The target is an O-methyltransferase from the leotiomyceta fungi, and the sequence used here may be a single domain of it. The binding site is mostly helical, with loops near the N-terminus contributing.

Target sequence: MRDKFIALDQDKCHFIYQLCFATGAKTIVEAGTSYGVSTIYLALAVASNIATFGGVGKVIGTEHEPGKAAQARRYWEECGSSIGDVIELREGDLLETLRHDLGTIDMLLLDIWAPLALPVLKLVQPAMRSGAVVITDNTSGASARYKDLLGYLRAPDSGFRNLTLPYSKGLEMSVYLPNQTQ

Starting minibinder, 63 residues: MSYGELDKKVYKAYRENGFSEEELKDYTRKALKKYFPGLSKTELKVEMIGIFIQVKQIYEDEQ

Computed backbone of the complex, before any changes:
């Protein structure tokens, strides 16, 4: 269950970072923060987008294990306050910590145990704006475990436009367009 | 040079040389300056720390 995916590959982190710039993302949910690697790239982009376009935003991280959370916070402190100040880490069961106070979500990163991915998406989806992006890691490498998520995302009425990117073990990009389905 | 290729290069150097944490960060910073000279000061720091975390964790998991 916790064997793992310690961090997103650097190529994937850079794609997500560039996508945040291209979309102007300012509020991001990261399901599966772990040691906080993808988090610092998301935070860098969010801080830049706020400085460029104004407004408010944050990266909402999630981590169940106290030891990983503590280490992630230490790494973010090393990056500097401009990075750490835009991160809100919610420790505990993300099915509980993500139930409240999401605001309007521009991007959701799913980098968690695959059977939890669809429950998390359904929890966050009501807060997602039209044009929000869901990124799901390892969708080709763990496709059987992602059956429920991929079935949901690819259904005609889901509101998602999906693209599988050719990164190692797959990276799924899903754009939420609920008023443009059909 | 892509960032993914750089990550692998840094990991190979770490495994082969037995760097301390400070040496790994220094190696990574120098490589980033060489291959990605357009990074701002903040971008360089984030990249260096991001690669450091990933490379260190992969190495420790393999021990």
């Amino acid at each position: 269950m916790r064997d793992k995916f310690i961090a997103l590959d650097q190529d994937k982190c850079h794609f997500i970072y560039q996508l945040c710039f291209a979309t102007g993302a300012k509020t991001i949910v990261e399901a599966g923060t772990s040691y906080g690697v993808s988090t610092i790239y998301l935070a860098l982009a969010v801080a830049s987008n706020i400085a460029t376009f104004g407004g408010v935003g944050k990266v909402i991280g999630t981590e169940h294990e106290p030891g990983k959370a503590a280490q992630a916070r230490r790494y973010w402190e090393e990056c500097g306050s401009s990075i750490g100040d835009v991160i809100e880490l919610r420790e505990g069961d993300l099915l509980e910590t993500l139930r409240h106070d999401l605001g309007t979500i521009d991007m959701l990163l799913l980098d968690i145990w695959a059977p939890l991915a669809l429950p998390v998406l359904k929890l966050v989806q009501p807060a997602m704006r039209s044009g929000a992006v869901v990124i799901t890691d390892n969708t080709s490498g763990a496709s059987a475990r992602y059956k429920d998520l991929l079935g949901y995302l690819r259904a005609p009425d889901s509101g998602f436009r999906n693209l599988t990117l050719p990164y190692s073990k797959g990276l799924e990009m899903s754009v939420y367009l609920p008023n443009q389905t059909q | 040079m892509s960032y993914g290729e750089l990550d692998k290069k840094v990991y190979k150097a770490y495994r082969e040389n037995g760097f301390s944490e400070e040496e790994l960060k220094d190696y990574t910073r120098k490589a980033l300056k060489k291959y990605f000279p357009g990074l701002s000061k903040t971008e360089l720091k984030v990249e260096m720390i991001g690669i450091f975390i990933q490379v260190k964790q992969i190495y420790e998991d393999e021990q």

The target offers hydrophobic side chains (V37, I40, L44, I83), tyrosines (Y17, Y35, Y41, Y75) and polar or acidic groups (Q10, D11, H14, E78). The binder meets them chiefly with helix 3, assisted by helices 1 and 2. All structures and effects on binding are computed, not measured, and reflect how a structure prediction model judges the interface. Each candidate is built on the running best and compared with it.

The first candidate, T42->L/I49->M in helix 3, is predicted to improve binding and becomes the running best. Threonine 42 only grazes the target's L44, whereas leucine packs against it. Methionine 49 keeps isoleucine's contacts with the target's E78 and C79 and trades I40 for Y75. A better hydrophobic match and a longer, flexible side chain may both help.

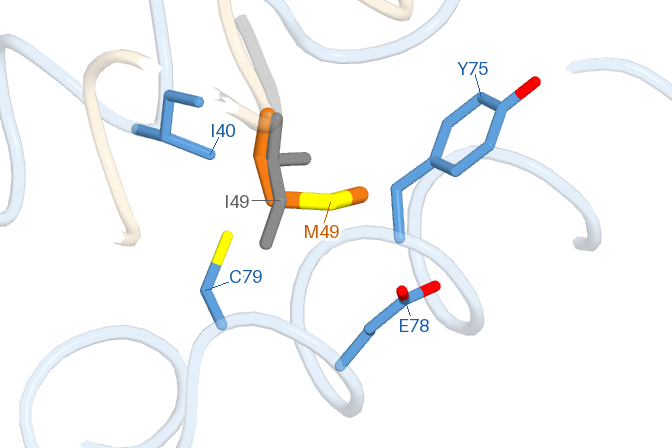
I49->M beside target I40, Y75, E78 and C79, with the old side chain gray, the new one orange and target residues blue. Dashes in these pictures mark polar contacts in a single prediction; some don't hold up in repeat predictions, and the text doesn't count them.

K45->M/V46->W ranks far worse. Methionine cannot make lysine's hydrogen bond to the backbone of target E78. Valine 46 nestles among the target's I40, Y41, L44 and I83, but tryptophan retains only L44, which suggests that it is too bulky for this spot.

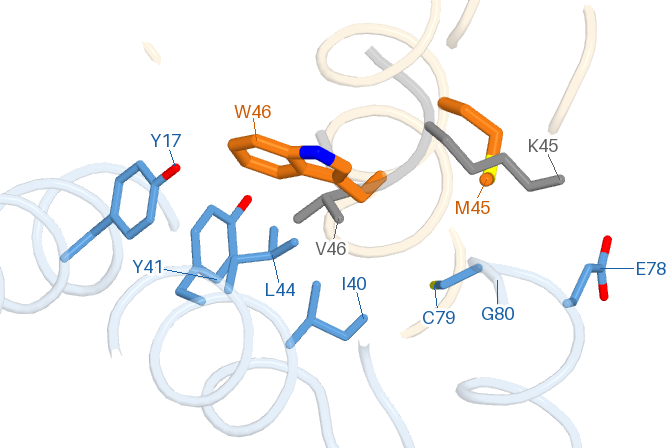
K45->M/V46->W with target I40, Y41, L44, E78 and C79.

With G4->A/K25->S, predicted affinity is much lower. Alanine in helix 1 adds packing against target D11, but serine in helix 2 gives up the salt bridge to target E78, and the binder's K45 also loses its hydrogen bond there. The losses around E78 probably outweigh the new contact.

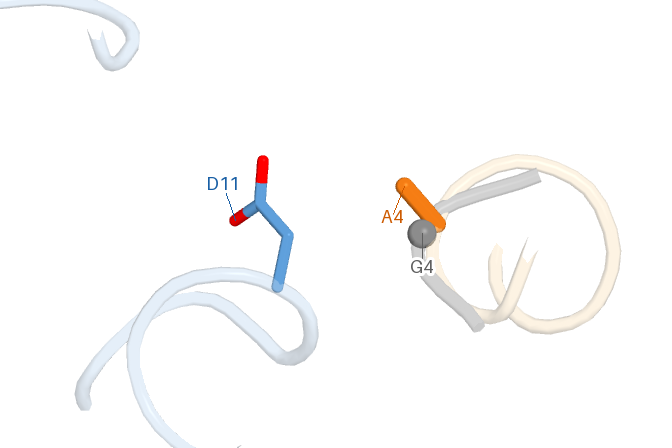
G4->A next to target D11.

Q54->V/Q57->V is predicted to destabilize the complex greatly. In the running best, these glutamines late in helix 3 hydrogen-bond to the backbone of target L8 and lie against target Y35, respectively. Valine is short, nonpolar and a poorer helix former, but the variant cannot be placed reliably on the target, so any explanation is tentative.

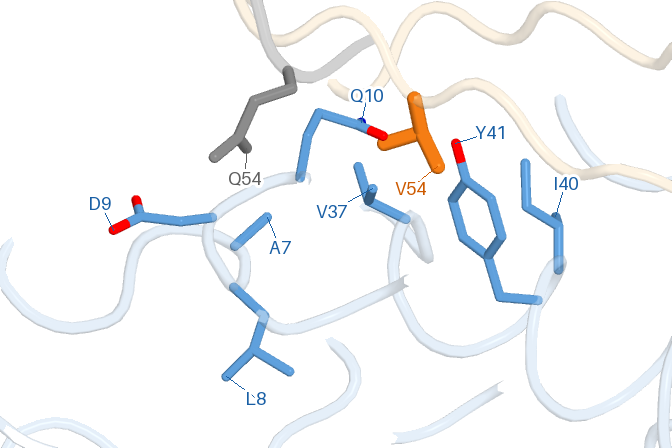
Q54->V laid onto the earlier design's pose, near target A7, L8, Q10 and V37.

E47->F/G50->A ranks better, and both changes are carried forward. In the middle of helix 3, glutamate's hydrogen bonds to target H14 and Y41 give way to a phenyl ring resting against H14, Y17 and Y41. Alanine 50 contacts the target's I40 and Y41, where glycine offered a backbone hydrogen bond to Q10. The binder's E43 gains a hydrogen bond to target Y17, while its Q54 loses the one to L8. An aromatic ring plausibly suits this cluster of rings, although the pair's effects cannot be separated.

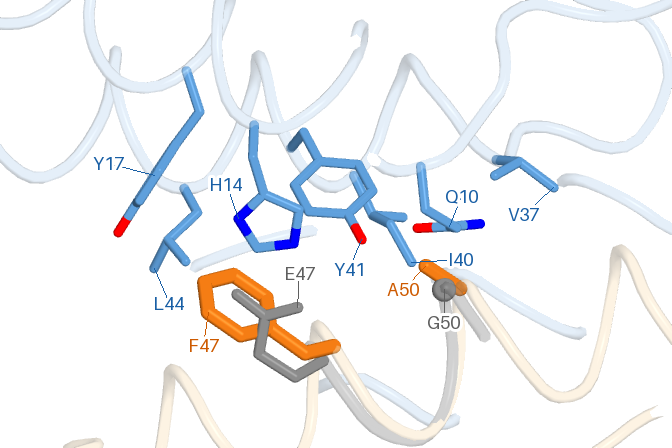
E47->F/G50->A among target Q10, H14, Y17, I40 and Y41.

F47->R/Q54->F is predicted to weaken binding sharply. Arginine hydrogen-bonds to target H14 and touches Y41, but loses the ring's packing with H14 and Y17. Phenylalanine 54 finds the target's A7 and V37, apparently too little to compensate.

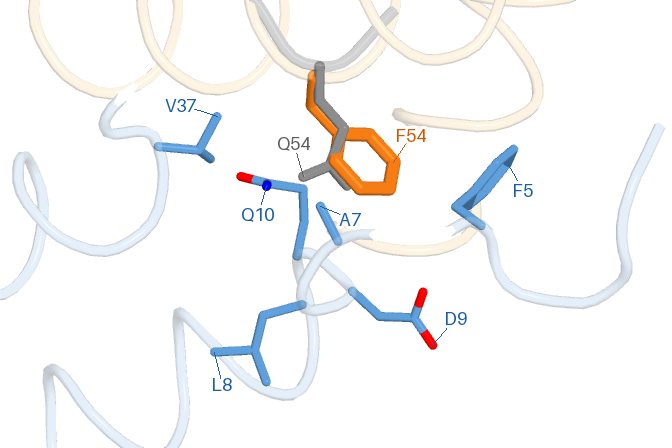
Q54->F with target A7, L8, Q10 and V37.

F52->Y/Q54->I leaves predicted affinity about the same, so neither change is kept. Either ring at position 52 of helix 3 only brushes target Y75. Isoleucine 54 packs against the target's Q10 and V37, while the binder's I51 loses its contact with Q10, perhaps an even trade.

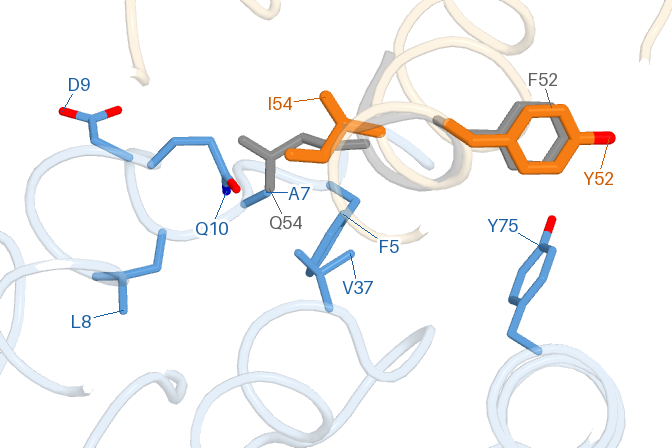
F52->Y/Q54->I near target Q10, V37 and Y75.

A50->T/I51->Y ranks about level with the running best, which stays in place. Threonine preserves alanine's packing, reaches target V37 and hydrogen-bonds to Y41, while tyrosine 51 lies against target Q10 as isoleucine does. Helix 1, however, loses contacts with the target's Q10 and D11, which may cancel the gains.

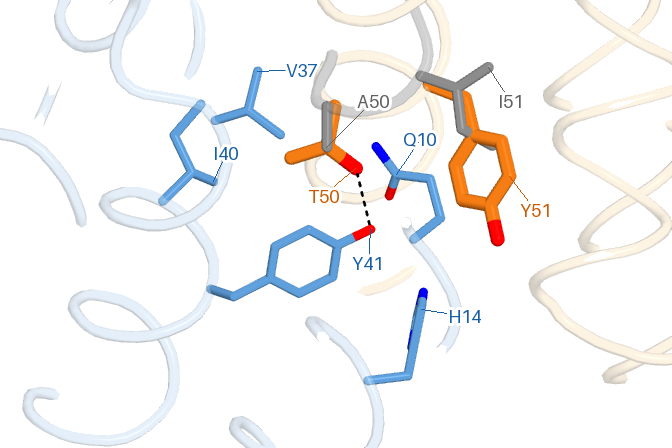
A50->T/I51->Y with target Q10, V37, I40 and Y41.

K8->W/K25->T is predicted to impair binding severely. Tryptophan gives helix 1 a new contact with target R2, but threonine cannot form the salt bridge to target E78, and the hydrogen bond from the binder's K45 again disappears. The resemblance to the serine variant points to a role for the positive charge at 25.

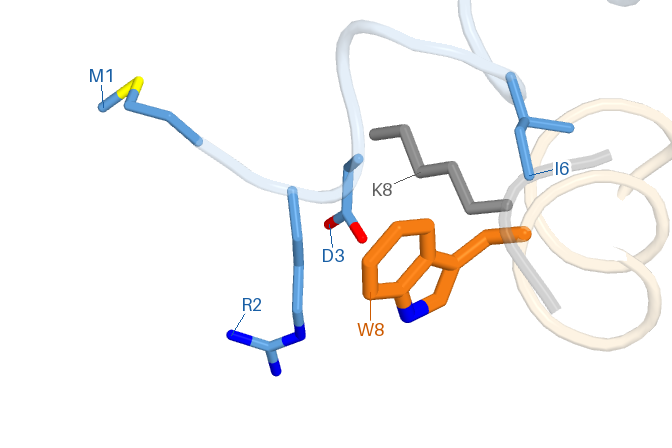
K8->W beside target M1, R2, D3 and I6.

A50->G/Q57->H is predicted to strengthen binding and becomes the running best. Glutamine 57 packs only against target Y35, whereas histidine also reaches F5 and Y75 and hydrogen-bonds to Y75. Restoring glycine sacrifices the packing at 50, but the binder's Q54 now hydrogen-bonds to target Q10 and the L8 backbone. A polar ring seems well matched to this aromatic patch, and removing the methyl group may let the helix settle differently.

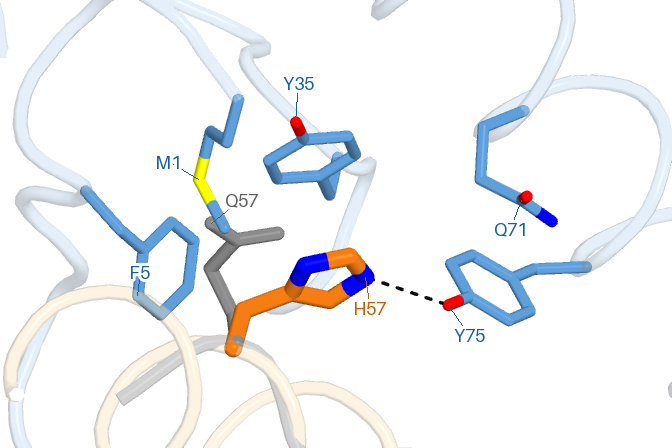
Q57->H among target F5, Y35, Q71 and Y75.

For L42->F/F47->M, predicted affinity is far lower. Phenylalanine 42 extends beyond target L44 to S82 and I83, while methionine 47 keeps target H14 and Y17 but loses Y41. A flexible chain may be a poor substitute for the flat ring at 47, though extra bulk at 42 could also carry a cost.

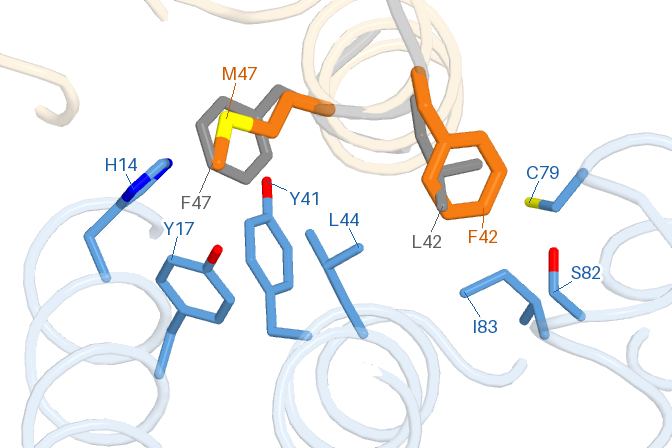
L42->F/F47->M with target H14, Y17, Y41, L44, S82 and I83.

V46->I/F47->T ranks much worse. Isoleucine retains valine's partners and adds target Y41. Threonine 47 engages only target H14, by packing and a hydrogen bond, and the binder's Q54 lets go of the L8 backbone. A small polar residue probably covers too little of the aromatic cluster.

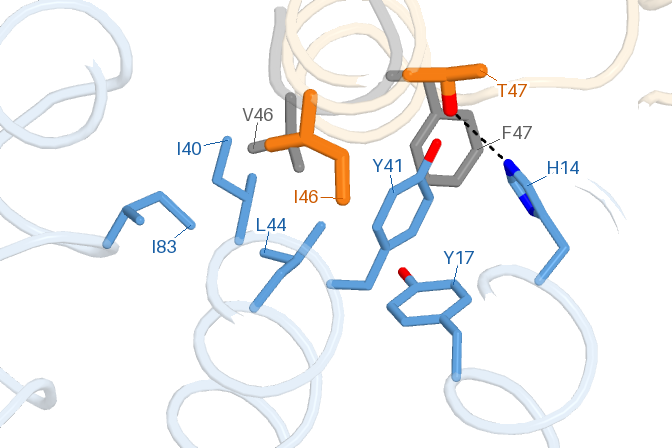
V46->I/F47->T near target H14, Y17, I40, Y41, L44 and I83.

M49->Y/G50->N is predicted to destabilize the complex substantially. Tyrosine hydrogen-bonds to target E78 but leaves C79, and asparagine bonds to the target's Q10, Y75 and V37 backbone. Meanwhile, the binder's K25 loses its salt bridge and its I53 comes away from target V37 and Y75. The larger side chains may make their hydrogen bonds at the expense of the surrounding fit.

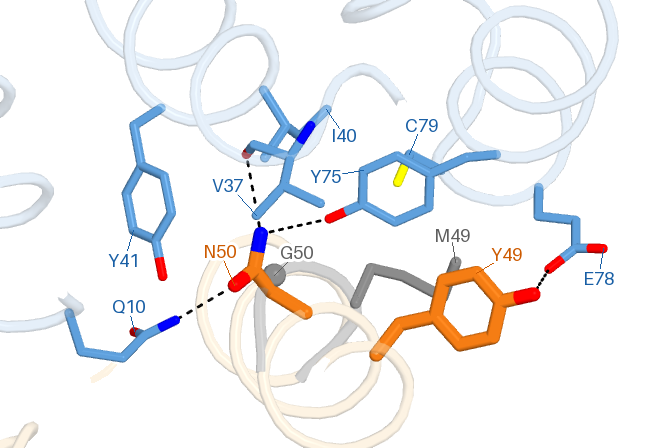
M49->Y/G50->N with target Q10, V37, Y41, Y75, E78 and C79.

G50->A/D61->E ranks worse. Alanine regains its packing with target I40 and Y41. At the end of helix 3, aspartate 61 lies against the target's K4 and F5 and hydrogen-bonds to the F5 backbone. Glutamate loses these contacts and approaches the like-charged target D3, so its extra length may be a liability.

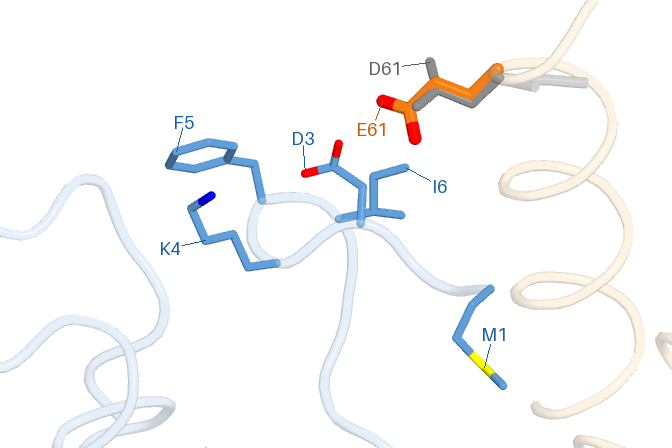
D61->E beside target D3, K4 and F5.

F47->E/D61->E is predicted to weaken binding greatly. Glutamate 47 recovers the hydrogen bonds to target H14 and Y41, but target Y17 loses both the ring contact and its bond with the binder's E43. Glutamate 61 again abandons target K4 and F5. Since the previous candidate shares that change, the steeper fall suggests that glutamate at 47 costs more than alanine at 50.

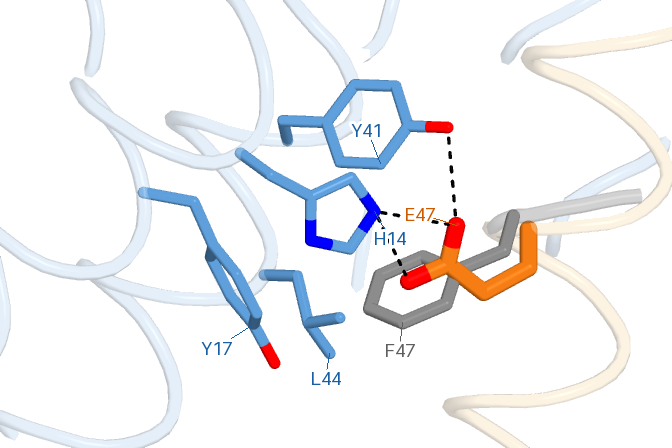
F47->E among target H14, Y17, Y41 and L44.

Predicted affinity is lower with E43->D/F52->I. Early in helix 3, aspartate appears too short to keep glutamate's hydrogen bond to target Y17. Isoleucine 52 loses even the glancing contact that phenylalanine has with target Y75, and either loss could contribute.

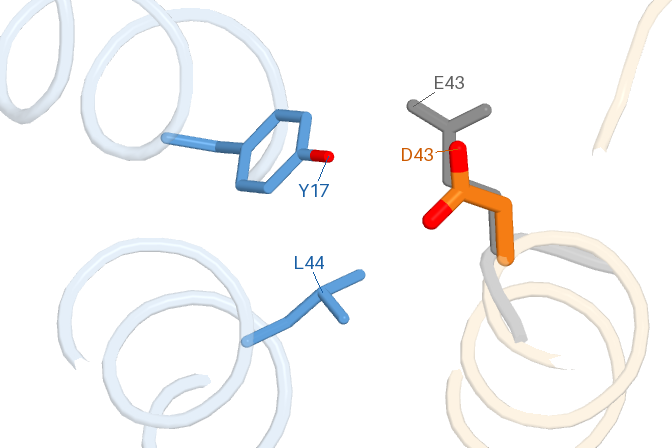
E43->D near target Y17 and L44.

K25->G/H57->Y is predicted to impair binding. Tyrosine reproduces histidine's contacts with target F5, Y35 and Y75, including the hydrogen bond, although the binder's I58 slips off F5. Glycine removes the salt bridge to target E78 and may loosen helix 2, and the binder's K45 loses its hydrogen bond too. Position 25 is therefore the likelier cause.

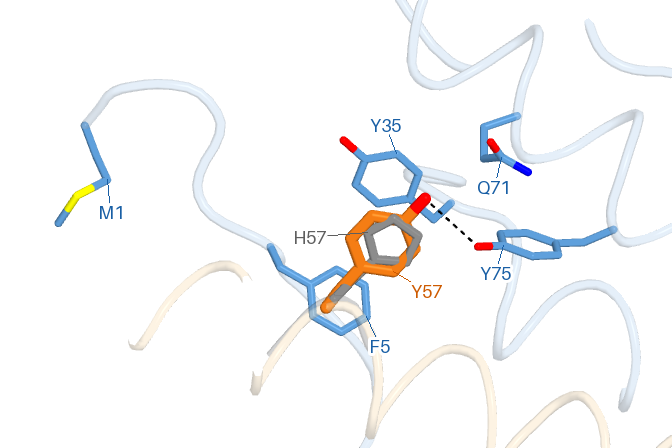
H57->Y with target F5, Y35, Q71 and Y75.

The best design overall carries T42->L/E47->F/I49->M/Q57->H, with position 50 back at glycine. It ranks far better than the start, and its interface is predicted with confidence.

Final sequence: MSYGELDKKVYKAYRENGFSEEELKDYTRKALKKYFPGLSKLELKVFMMGIFIQVKHIYEDEQ

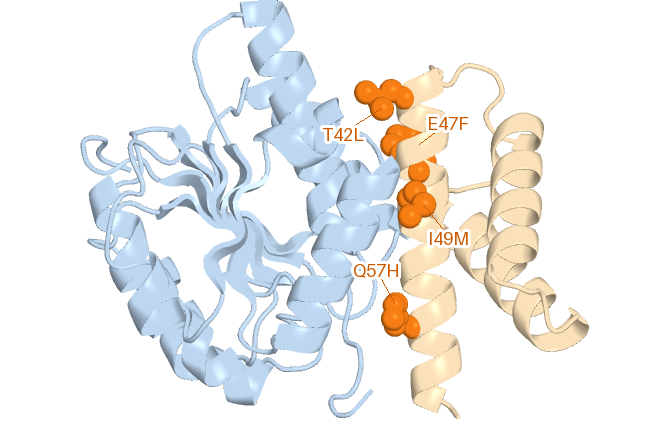
The whole final complex, with the target pale blue, the binder pale orange and side chains that differ from the start as orange spheres.

Because the changes come in pairs, preferences at single positions are inferences. The predictions favor a hydrophobic face on the binder's helix 3: leucine at 42 against target L44, a compact valine at 46 among I40, L44 and I83, methionine at 49 along Y75, E78 and C79, and isoleucine at 53 against V37 and Y75. They also favor rings facing the target's aromatic patches, with phenylalanine at 47 for H14, Y17 and Y41, and histidine at 57 for F5, Y35 and Y75. Position 50 does best when small.

Around this core, the favored binder keeps polar side chains of suitable reach and charge: K25 and K45 for target E78, E43 for target Y17, Q54 for target L8 and Q10, and D61 for the backbone of target F5. The predictions argue against removing either lysine, putting tryptophan at 46, replacing the ring at 47 with a charged, small or flexible side chain, and altering the length of the acids at 43 and 61. They also give little reward to new contacts that come at the cost of established ones.